The target is a carboxypeptidase regulatory-like domain-containing protein from Pirellulaceae.

Target sequence: MKNRFLVVLLFGSLLLVGCQGGDTEAVTGTVTLDGTPLPNAEIVFTPEEGGRPGSAITNDSGKYDLRYTVDKPGAPAGKYTVVIRTGTSKLGSDGSEVKVPEVVPAKYNRKTELTAEIIDGRTNQFDFDLKSSN

Starting binder sequence: SVYEDFDRVADNPENYDEEQLEALMDAIKREVVEKGLSDDVQWFFRRVKQVYVNAREIREAAANQ

Co-folded model of the target and the binder:
């Protein structure tokens, strides 16, 4: 048993690249629709090279903070395709599903043209000013 | 934990069928009934629901070929 523990310590000490603990970057921003803050919108950043997406829900001011997991904010540096939608169900306080109308056009949703590049060591703020019509 | 299951689904939605995703959403709803609604639970539910809708659309598109 002690031999196993010593081997783990040596590998841990020799792996200087083990500083992977800061592998996500904070990502914030706002969403407006036709100039008005868009609350309760789900925003999904899907990495173009694959991997776990980051997501968030805008608050009443249309502001969002991207989350990678429950305990980890942001997303890794890289290029992302961004989808914004309102038409997902949410939970009420009694556990019931509440339908939310979709108000985001397909060019920001299922046929999104939105992209973002998250850069290590920089402010990553992306504001999306959406239009409901052409 | 329930959160670990949700994270696994969010990473690989194509690995789960609609019945499995529906069961996960029901488990989230039971969590709300037992422990209350939180921002974390709401975020997970919205994420799982989106995975479910996307998986369903992909399956339906493939079935129409």
């Amino acid at each position: 048993m002690k031999n196993r523990f010593l081997v783990v310590l040596l590998f841990g000490s020799l792996l200087l690249v083990g500083c992977q603990g800061g592998d996500t970057e904070a990502v914030t921003g706002t969403v407006t629709l036709d100039g008005t803050p868009l609350p309760n919108a789900e925003i999904v950043f899907t990495p173009e090279e694959g991997g776990r997406p980051g997501s968030a829900i805008t608050n009443d001011s249309g502001k969002y903070d991207l989350r990678y997991t429950v305990d980890k904010p942001g997303a890794p540096a890289g290029k992302y395709t961004v989808v914004i939608r309102t038409g997902t169900s949410k939970l009420g306080s009694d556990g019931s599903e509440v339908k939310v109308p979709e108000v985001v056009p397909a060019k920001y949703n299922r046929k999104t043209e939105l992209t973002a590049e998250i850069i290590d060591g920089r402010t990553n703020q992306f504001d999306f000013d959406l239009k409901s019509s052409n | 934990s329930v959160y670990e299951d949700f994270d696994r689904v969010a990473d690989n939605p194509e690995n789960y069928d609609e019945e499995q995703l529906e069961a996960l959403m029901d488990a989230i709803k039971r969590e709300v009934v037992e422990k209350g609604l939180s921002d974390d639970v709401q975020w997970f539910f919205r994420r799982v629901k989106q995975v479910y809708v996307n998986a369903r659309e992909i399956r339906e598109a493939a079935a129409n070929q």

All structures and outcomes here are computed predictions, untested by experiment.

## Round 1

Problem: Binder Trp43 hydrogen-bonds to target Ser55, and binder Arg46 to target Asn40 and Thr88. True or false: Trp43Asp+Arg46His favors binding relative to the starting design.

Solution: False; predicted binding is far worse, so the start remains the current lead. The variant cannot be placed reliably, perhaps because two anchors vanish together.

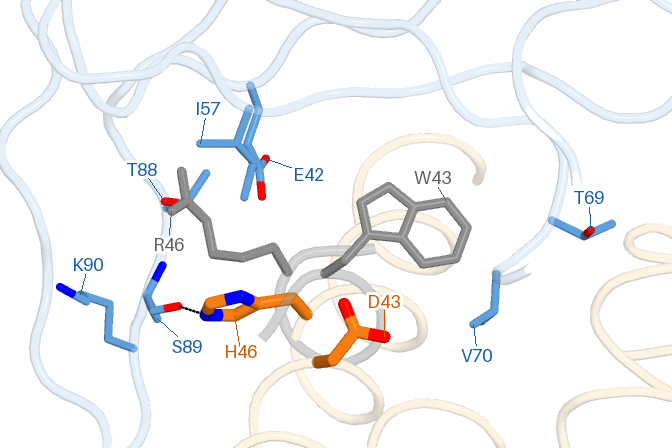
Trp43Asp+Arg46His near target Ile57, Val70 and Thr88, with old side chains gray, new ones orange and target residues blue. Here and below, any dashes link polar atoms that lie close in one sampled model; the text follows the consensus of the predictions, so the two can differ.

## Round 2

Problem: In the binder's third helix, Val41 grazes target Leu91 and Phe44 rests against target Val70. Does Val41Leu+Phe44Ala favor binding or disfavor it?

Solution: It greatly favors predicted binding and becomes the current lead. Leu41 still only grazes the target, Ala44 has no lasting contact, and binder Arg47 gains target Val44. Removing the ring may let the helix settle better, but neither substitution is tested alone.

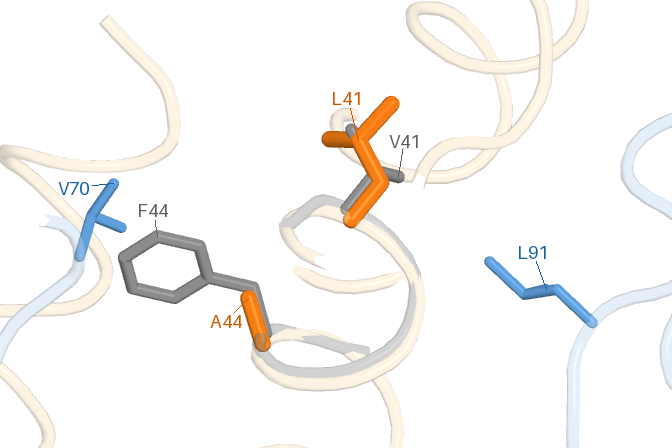
Val41Leu+Phe44Ala beside target Val70 and Leu91.

## Round 3

Problem: Binder Lys29 forms a salt bridge with target Glu97, while binder Phe45 lies against target Ser89, Lys90, Leu91 and Glu97. Does Lys29Gly+Phe45Ile at least match the current lead?

Solution: No, predicted binding falls far short. Gly29 loses the bridge and Ile45 reaches only target Leu91, probably loosening the hold on these strands.

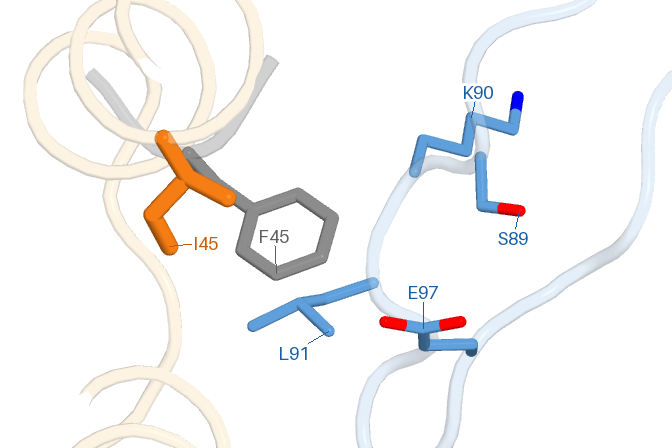
Phe45Ile beside target Ser89, Lys90, Leu91 and Glu97.

## Round 4

Problem: Binder Trp43 covers the target's Arg67–Val70 loop, and binder Phe45 the patch around target Leu91. Following Trp43Glu+Phe45Asp, how does binding compare with the current lead?

Solution: It is predicted to be far worse. No dependable bound arrangement emerges, plausibly because burying carboxylates in place of aromatic rings is costly.

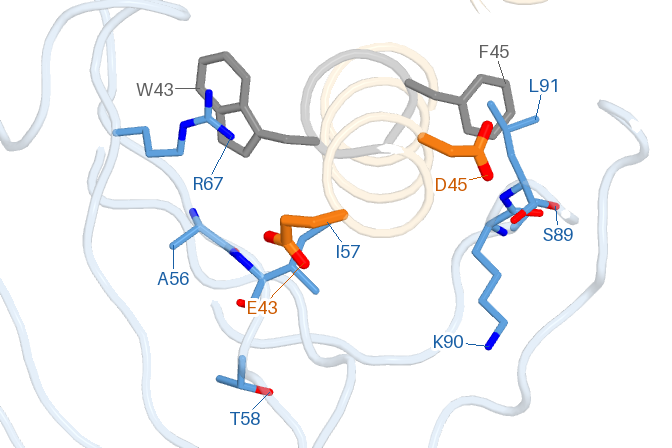
Trp43Glu+Phe45Asp overlaid on the current lead's pose, near target Ile57, Arg67 and Leu91.

## Round 5

Problem: Binder Phe45 spans target Ser89 to Leu91 and Glu97; binder Glu57 has no stable contact. Does Phe45Leu+Glu57Ala make the binder stick better?

Solution: No, modelled binding is much weaker. Leu45 keeps target Leu91 and Glu97 but loses Ser89 and Lys90, suggesting that hydrophobicity alone cannot replace a broad ring.

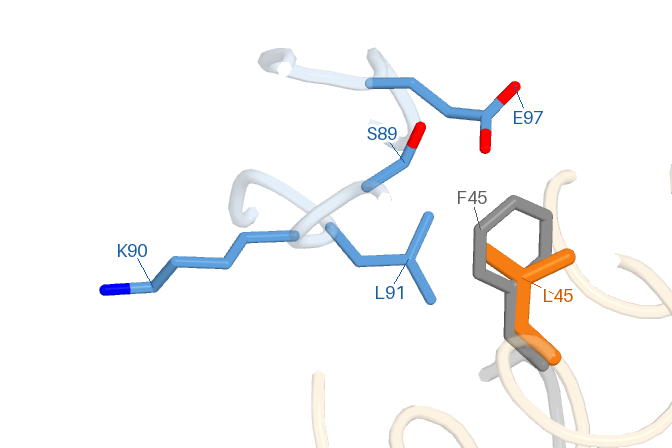
Phe45Leu beside target Ser89, Lys90, Leu91 and Glu97.

## Round 6

Problem: Binder loop residue Tyr16 has no regular target partner, while binder Lys49 pairs with target Glu97. Which way does Tyr16Phe+Lys49Arg shift affinity?

Solution: Upward, by prediction, making this the current lead. Arg49 keeps the salt bridge and adds packing and a hydrogen bond with target Ser89. Its branched guanidinium group may explain the gain, though Phe16, still unengaged, could contribute indirectly.

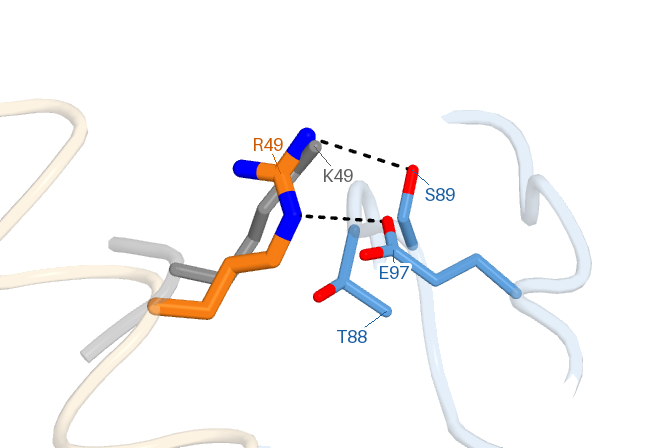
Lys49Arg near target Thr88, Ser89 and Glu97.

## Round 7

Problem: Binder Phe45 touches target Lys90, Leu91 and Glu97; binder Arg46 hydrogen-bonds to target Asn40. True or false: Phe45Ser+Arg46Ser favors binding over the current lead.

Solution: False; predicted binding drops sharply. Ser45 retains only target Leu91, and Ser46 only target Ile57. Serine seems too short to reach the other partners.

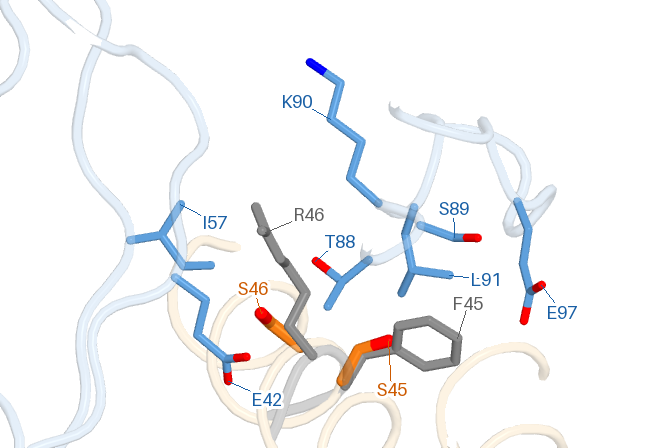
Phe45Ser+Arg46Ser near target Glu42, Ile57, Leu91 and Glu97.

## Round 8

Problem: Binder Asp11 pairs with target Arg52, and binder Gln42 hydrogen-bonds to the backbone of target Leu91. Does Asp11Asn+Gln42His favor binding or disfavor it?

Solution: It disfavors predicted binding. Asn11 offers a hydrogen bond instead of a salt bridge, while His42 shifts to target Ile57 and Lys90. Losing either the charge pair or the backbone bond could be responsible.

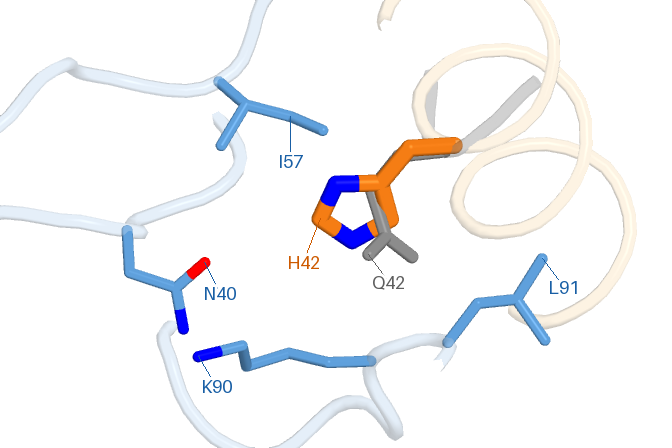
Gln42His among target Ile57, Lys90 and Leu91.

## Round 9

Problem: Ala10, in the binder's first helix, touches target Arg52; binder Asn54 has no lasting contact. Is Ala10Ile+Asn54Asp at least as good as the current lead?

Solution: Yes, it surpasses the current lead in predicted binding and replaces it. Ile10 covers target Pro53 as well as Arg52, while Asp54 stays unengaged. Extra nonpolar packing is a plausible, though unisolated, cause.

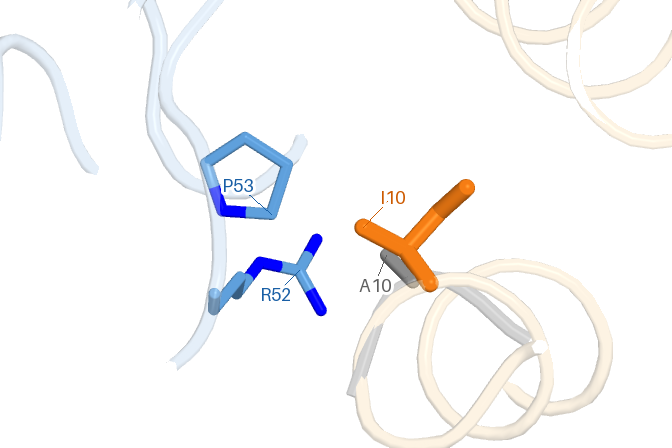
Ala10Ile beside target Arg52 and Pro53.

## Round 10

Problem: Binder Asp40 pairs with target Arg67; binder Arg46 hydrogen-bonds to both side chain and backbone of target Asn40. Following Asp40Lys+Arg46Tyr, how does binding compare?

Solution: It is computed to be worse than the current lead's. Lys40 brings a like charge near target Arg67, and Tyr46 loses the backbone bond. These costs apparently outweigh Lys40's new hydrogen bond to the backbone of target Val70.

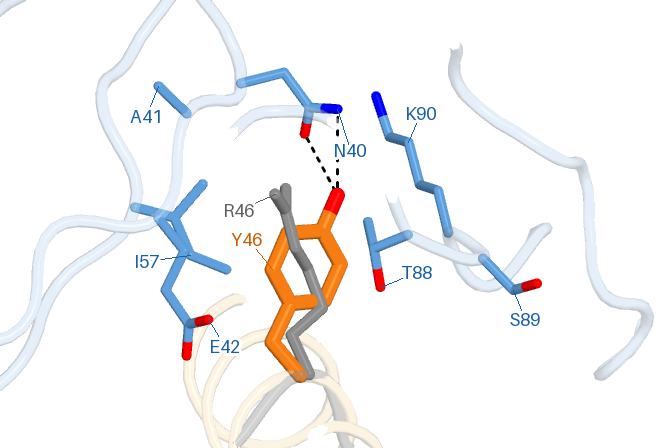
Arg46Tyr near target Asn40, Glu42 and Ile57.

## Round 11

Problem: Binder Asp40 and Trp43 share the target's Arg67–Val70 loop, with Trp43 also bonding to target Ser55. Does Asp40Trp+Trp43Ile tighten binding?

Solution: No, it is predicted to weaken it greatly. Trp40 lies along the loop and Ile43 touches target Ser55, Ile57 and Arg67, but this packing seems a poor exchange for the salt bridge and hydrogen bonds.

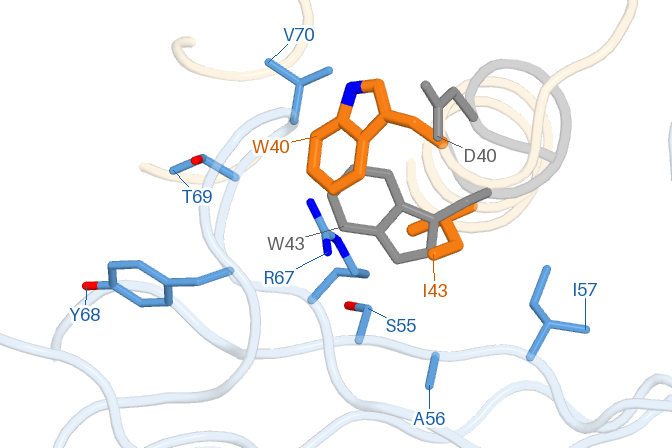
Asp40Trp+Trp43Ile near target Ser55, Arg67 and Val70.

## Round 12

Problem: Binder Asp40 bridges to target Arg67, and binder Arg47 rests on target Val44 and Ser55. Predict how Asp40Trp+Arg47Tyr shifts affinity.

Solution: Downward; expected affinity falls steeply. Trp40 loses the bridge, Tyr47 trades target Val44 for Pro53, and binder Trp43 loses its bond to the backbone of target Ser55. The added rings may displace the helix.

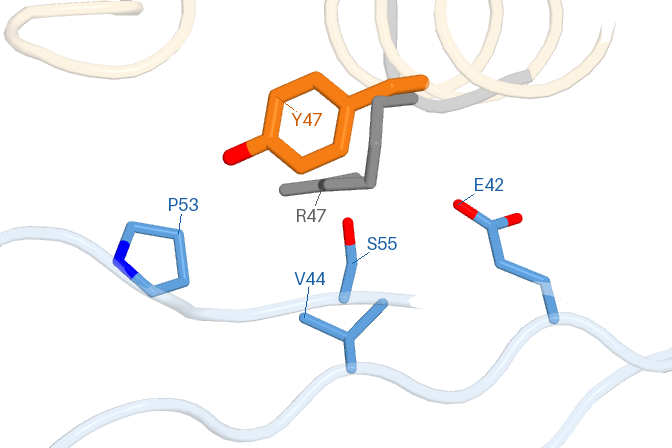
Arg47Tyr among target Val44, Pro53 and Ser55.

## Round 13

Problem: Binder Asp40 contacts target Arg67 and Val70, while binder Leu41 brushes target Leu91. True or false: Asp40Tyr+Leu41Ile improves on the current lead.

Solution: False; modelled binding declines. Tyr40 touches target Arg67 without pairing with its charge, a likely cost. Ile41 has no stable contact, and binder Arg49 loses its hydrogen bond to target Ser89.

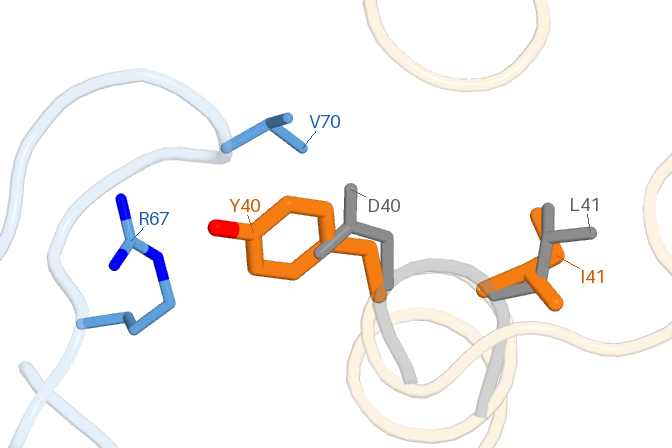
Asp40Tyr+Leu41Ile near target Arg67 and Val70.

## Round 14

Problem: Binder Phe6 and Asp39 only skim target Arg52 and Arg67, respectively. Does Phe6His+Asp39Lys favor binding or disfavor it?

Solution: It is predicted to disfavor it. Both positions remain peripheral, and binder Gln50 loses a hydrogen bond to target Arg85. The local contacts do not explain the decline.

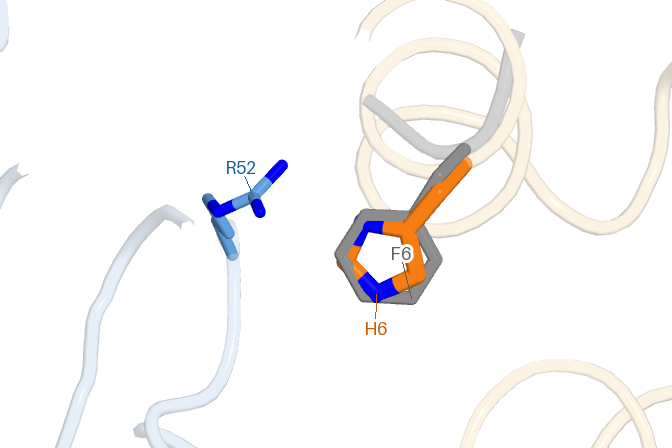
Phe6His beside target Arg52.

## Round 15

Problem: Binder Asp7 holds target Arg52 by a salt bridge and a backbone hydrogen bond; binder Ile10 covers target Arg52 and Pro53. Does Asp7His+Ile10Asp clear the bar set by the current lead?

Solution: No, predicted binding falls well below it. His7 bonds to target Asp71 instead. Asp10 bridges to target Arg52, but relocating the acid apparently cannot make up for the original bonds and packing.

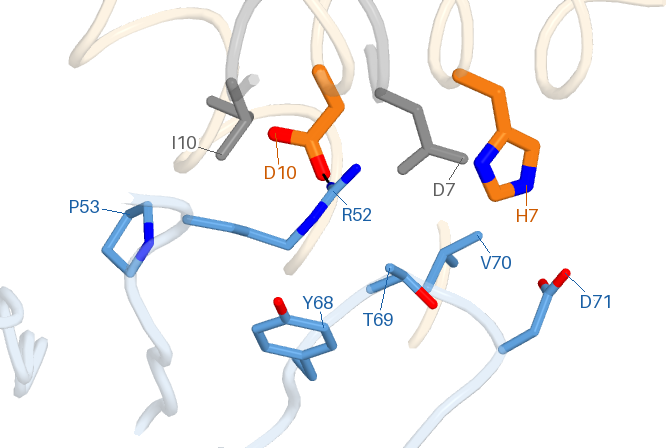
Asp7His+Ile10Asp near target Arg52, Pro53 and Asp71.

## Round 16

Problem: Binder Lys29 pairs with target Glu97, and binder Arg46 bonds to target Asn40. Following Lys29His+Arg46Tyr, how does binding compare with the current lead?

Solution: It is computed to be far worse. His29 leaves target Glu97 for Gly95, and Tyr46 again misses the backbone of target Asn40. The steeper fall than in round 10 hints that Lys29's salt bridge matters.

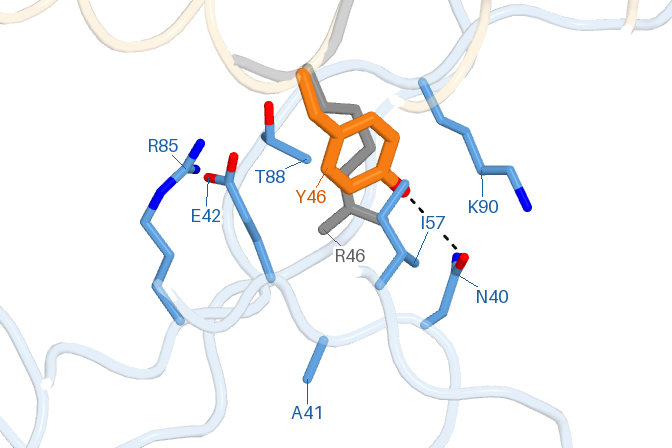
Arg46Tyr among target Asn40, Glu42 and Thr88.

## Round 17

Problem: Binder Val32 touches target Gly95, while binder Arg46 hydrogen-bonds to target Asn40. Does Val32Leu+Arg46Trp make the binder stick better?

Solution: No, predicted binding worsens. Leu32 takes over target Leu91 and Ser93 from binder Leu37, so probably adds little. Trp46 bonds to the backbone of target Ser89, seemingly a poor trade for the bonds to Asn40.

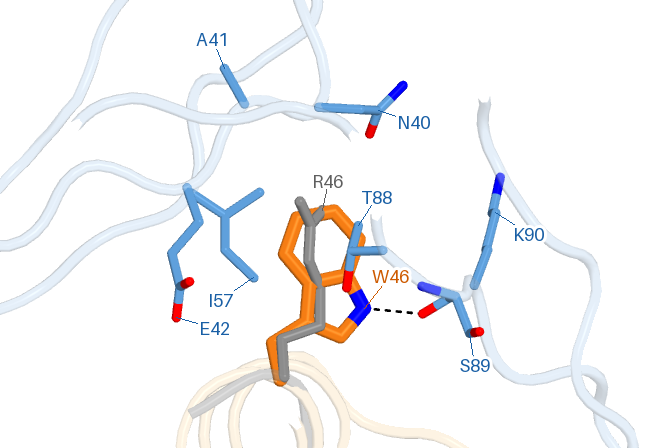
Arg46Trp near target Asn40, Ile57 and Ser89.

## The final design

The best design carries Ala10Ile+Tyr16Phe+Val41Leu+Phe44Ala+Lys49Arg+Asn54Asp and is predicted to bind far better than the start.

Final sequence: SVYEDFDRVIDNPENFDEEQLEALMDAIKREVVEKGLSDDLQWAFRRVRQVYVDAREIREAAANQ

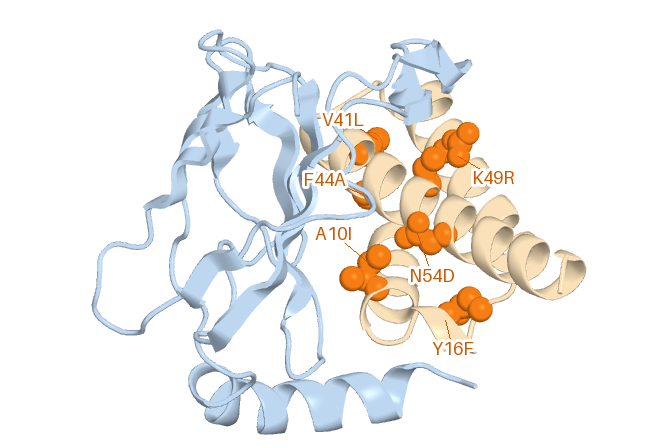
The final complex, with the target pale blue, the binder pale orange and side chains differing from the start as orange spheres.

Because substitutions come in pairs, each position's preference is an inference. The predictions favor a binder whose third helix presents two aromatics: Trp43, bonding to target Ser55 and covering the Arg67–Val70 loop, and Phe45, against target Lys90, Leu91 and Glu97. Binder Gln42 and Arg46 supply long polar side chains that reach the target backbone at Leu91 and Asn40.

Around this center, they favor complementary charges: binder Asp7 and Asp11 for target Arg52, binder Asp40 for target Arg67, and binder Lys29 and Arg49 for target Glu97. On the binder, nonpolar Ile10 and small Ala44 with Leu41 also accompany gains.

They disfavor shrinking or charging the two aromatic anchors, removing the acid at binder position 40, and replacing binder Arg46 or Arg47 with rings.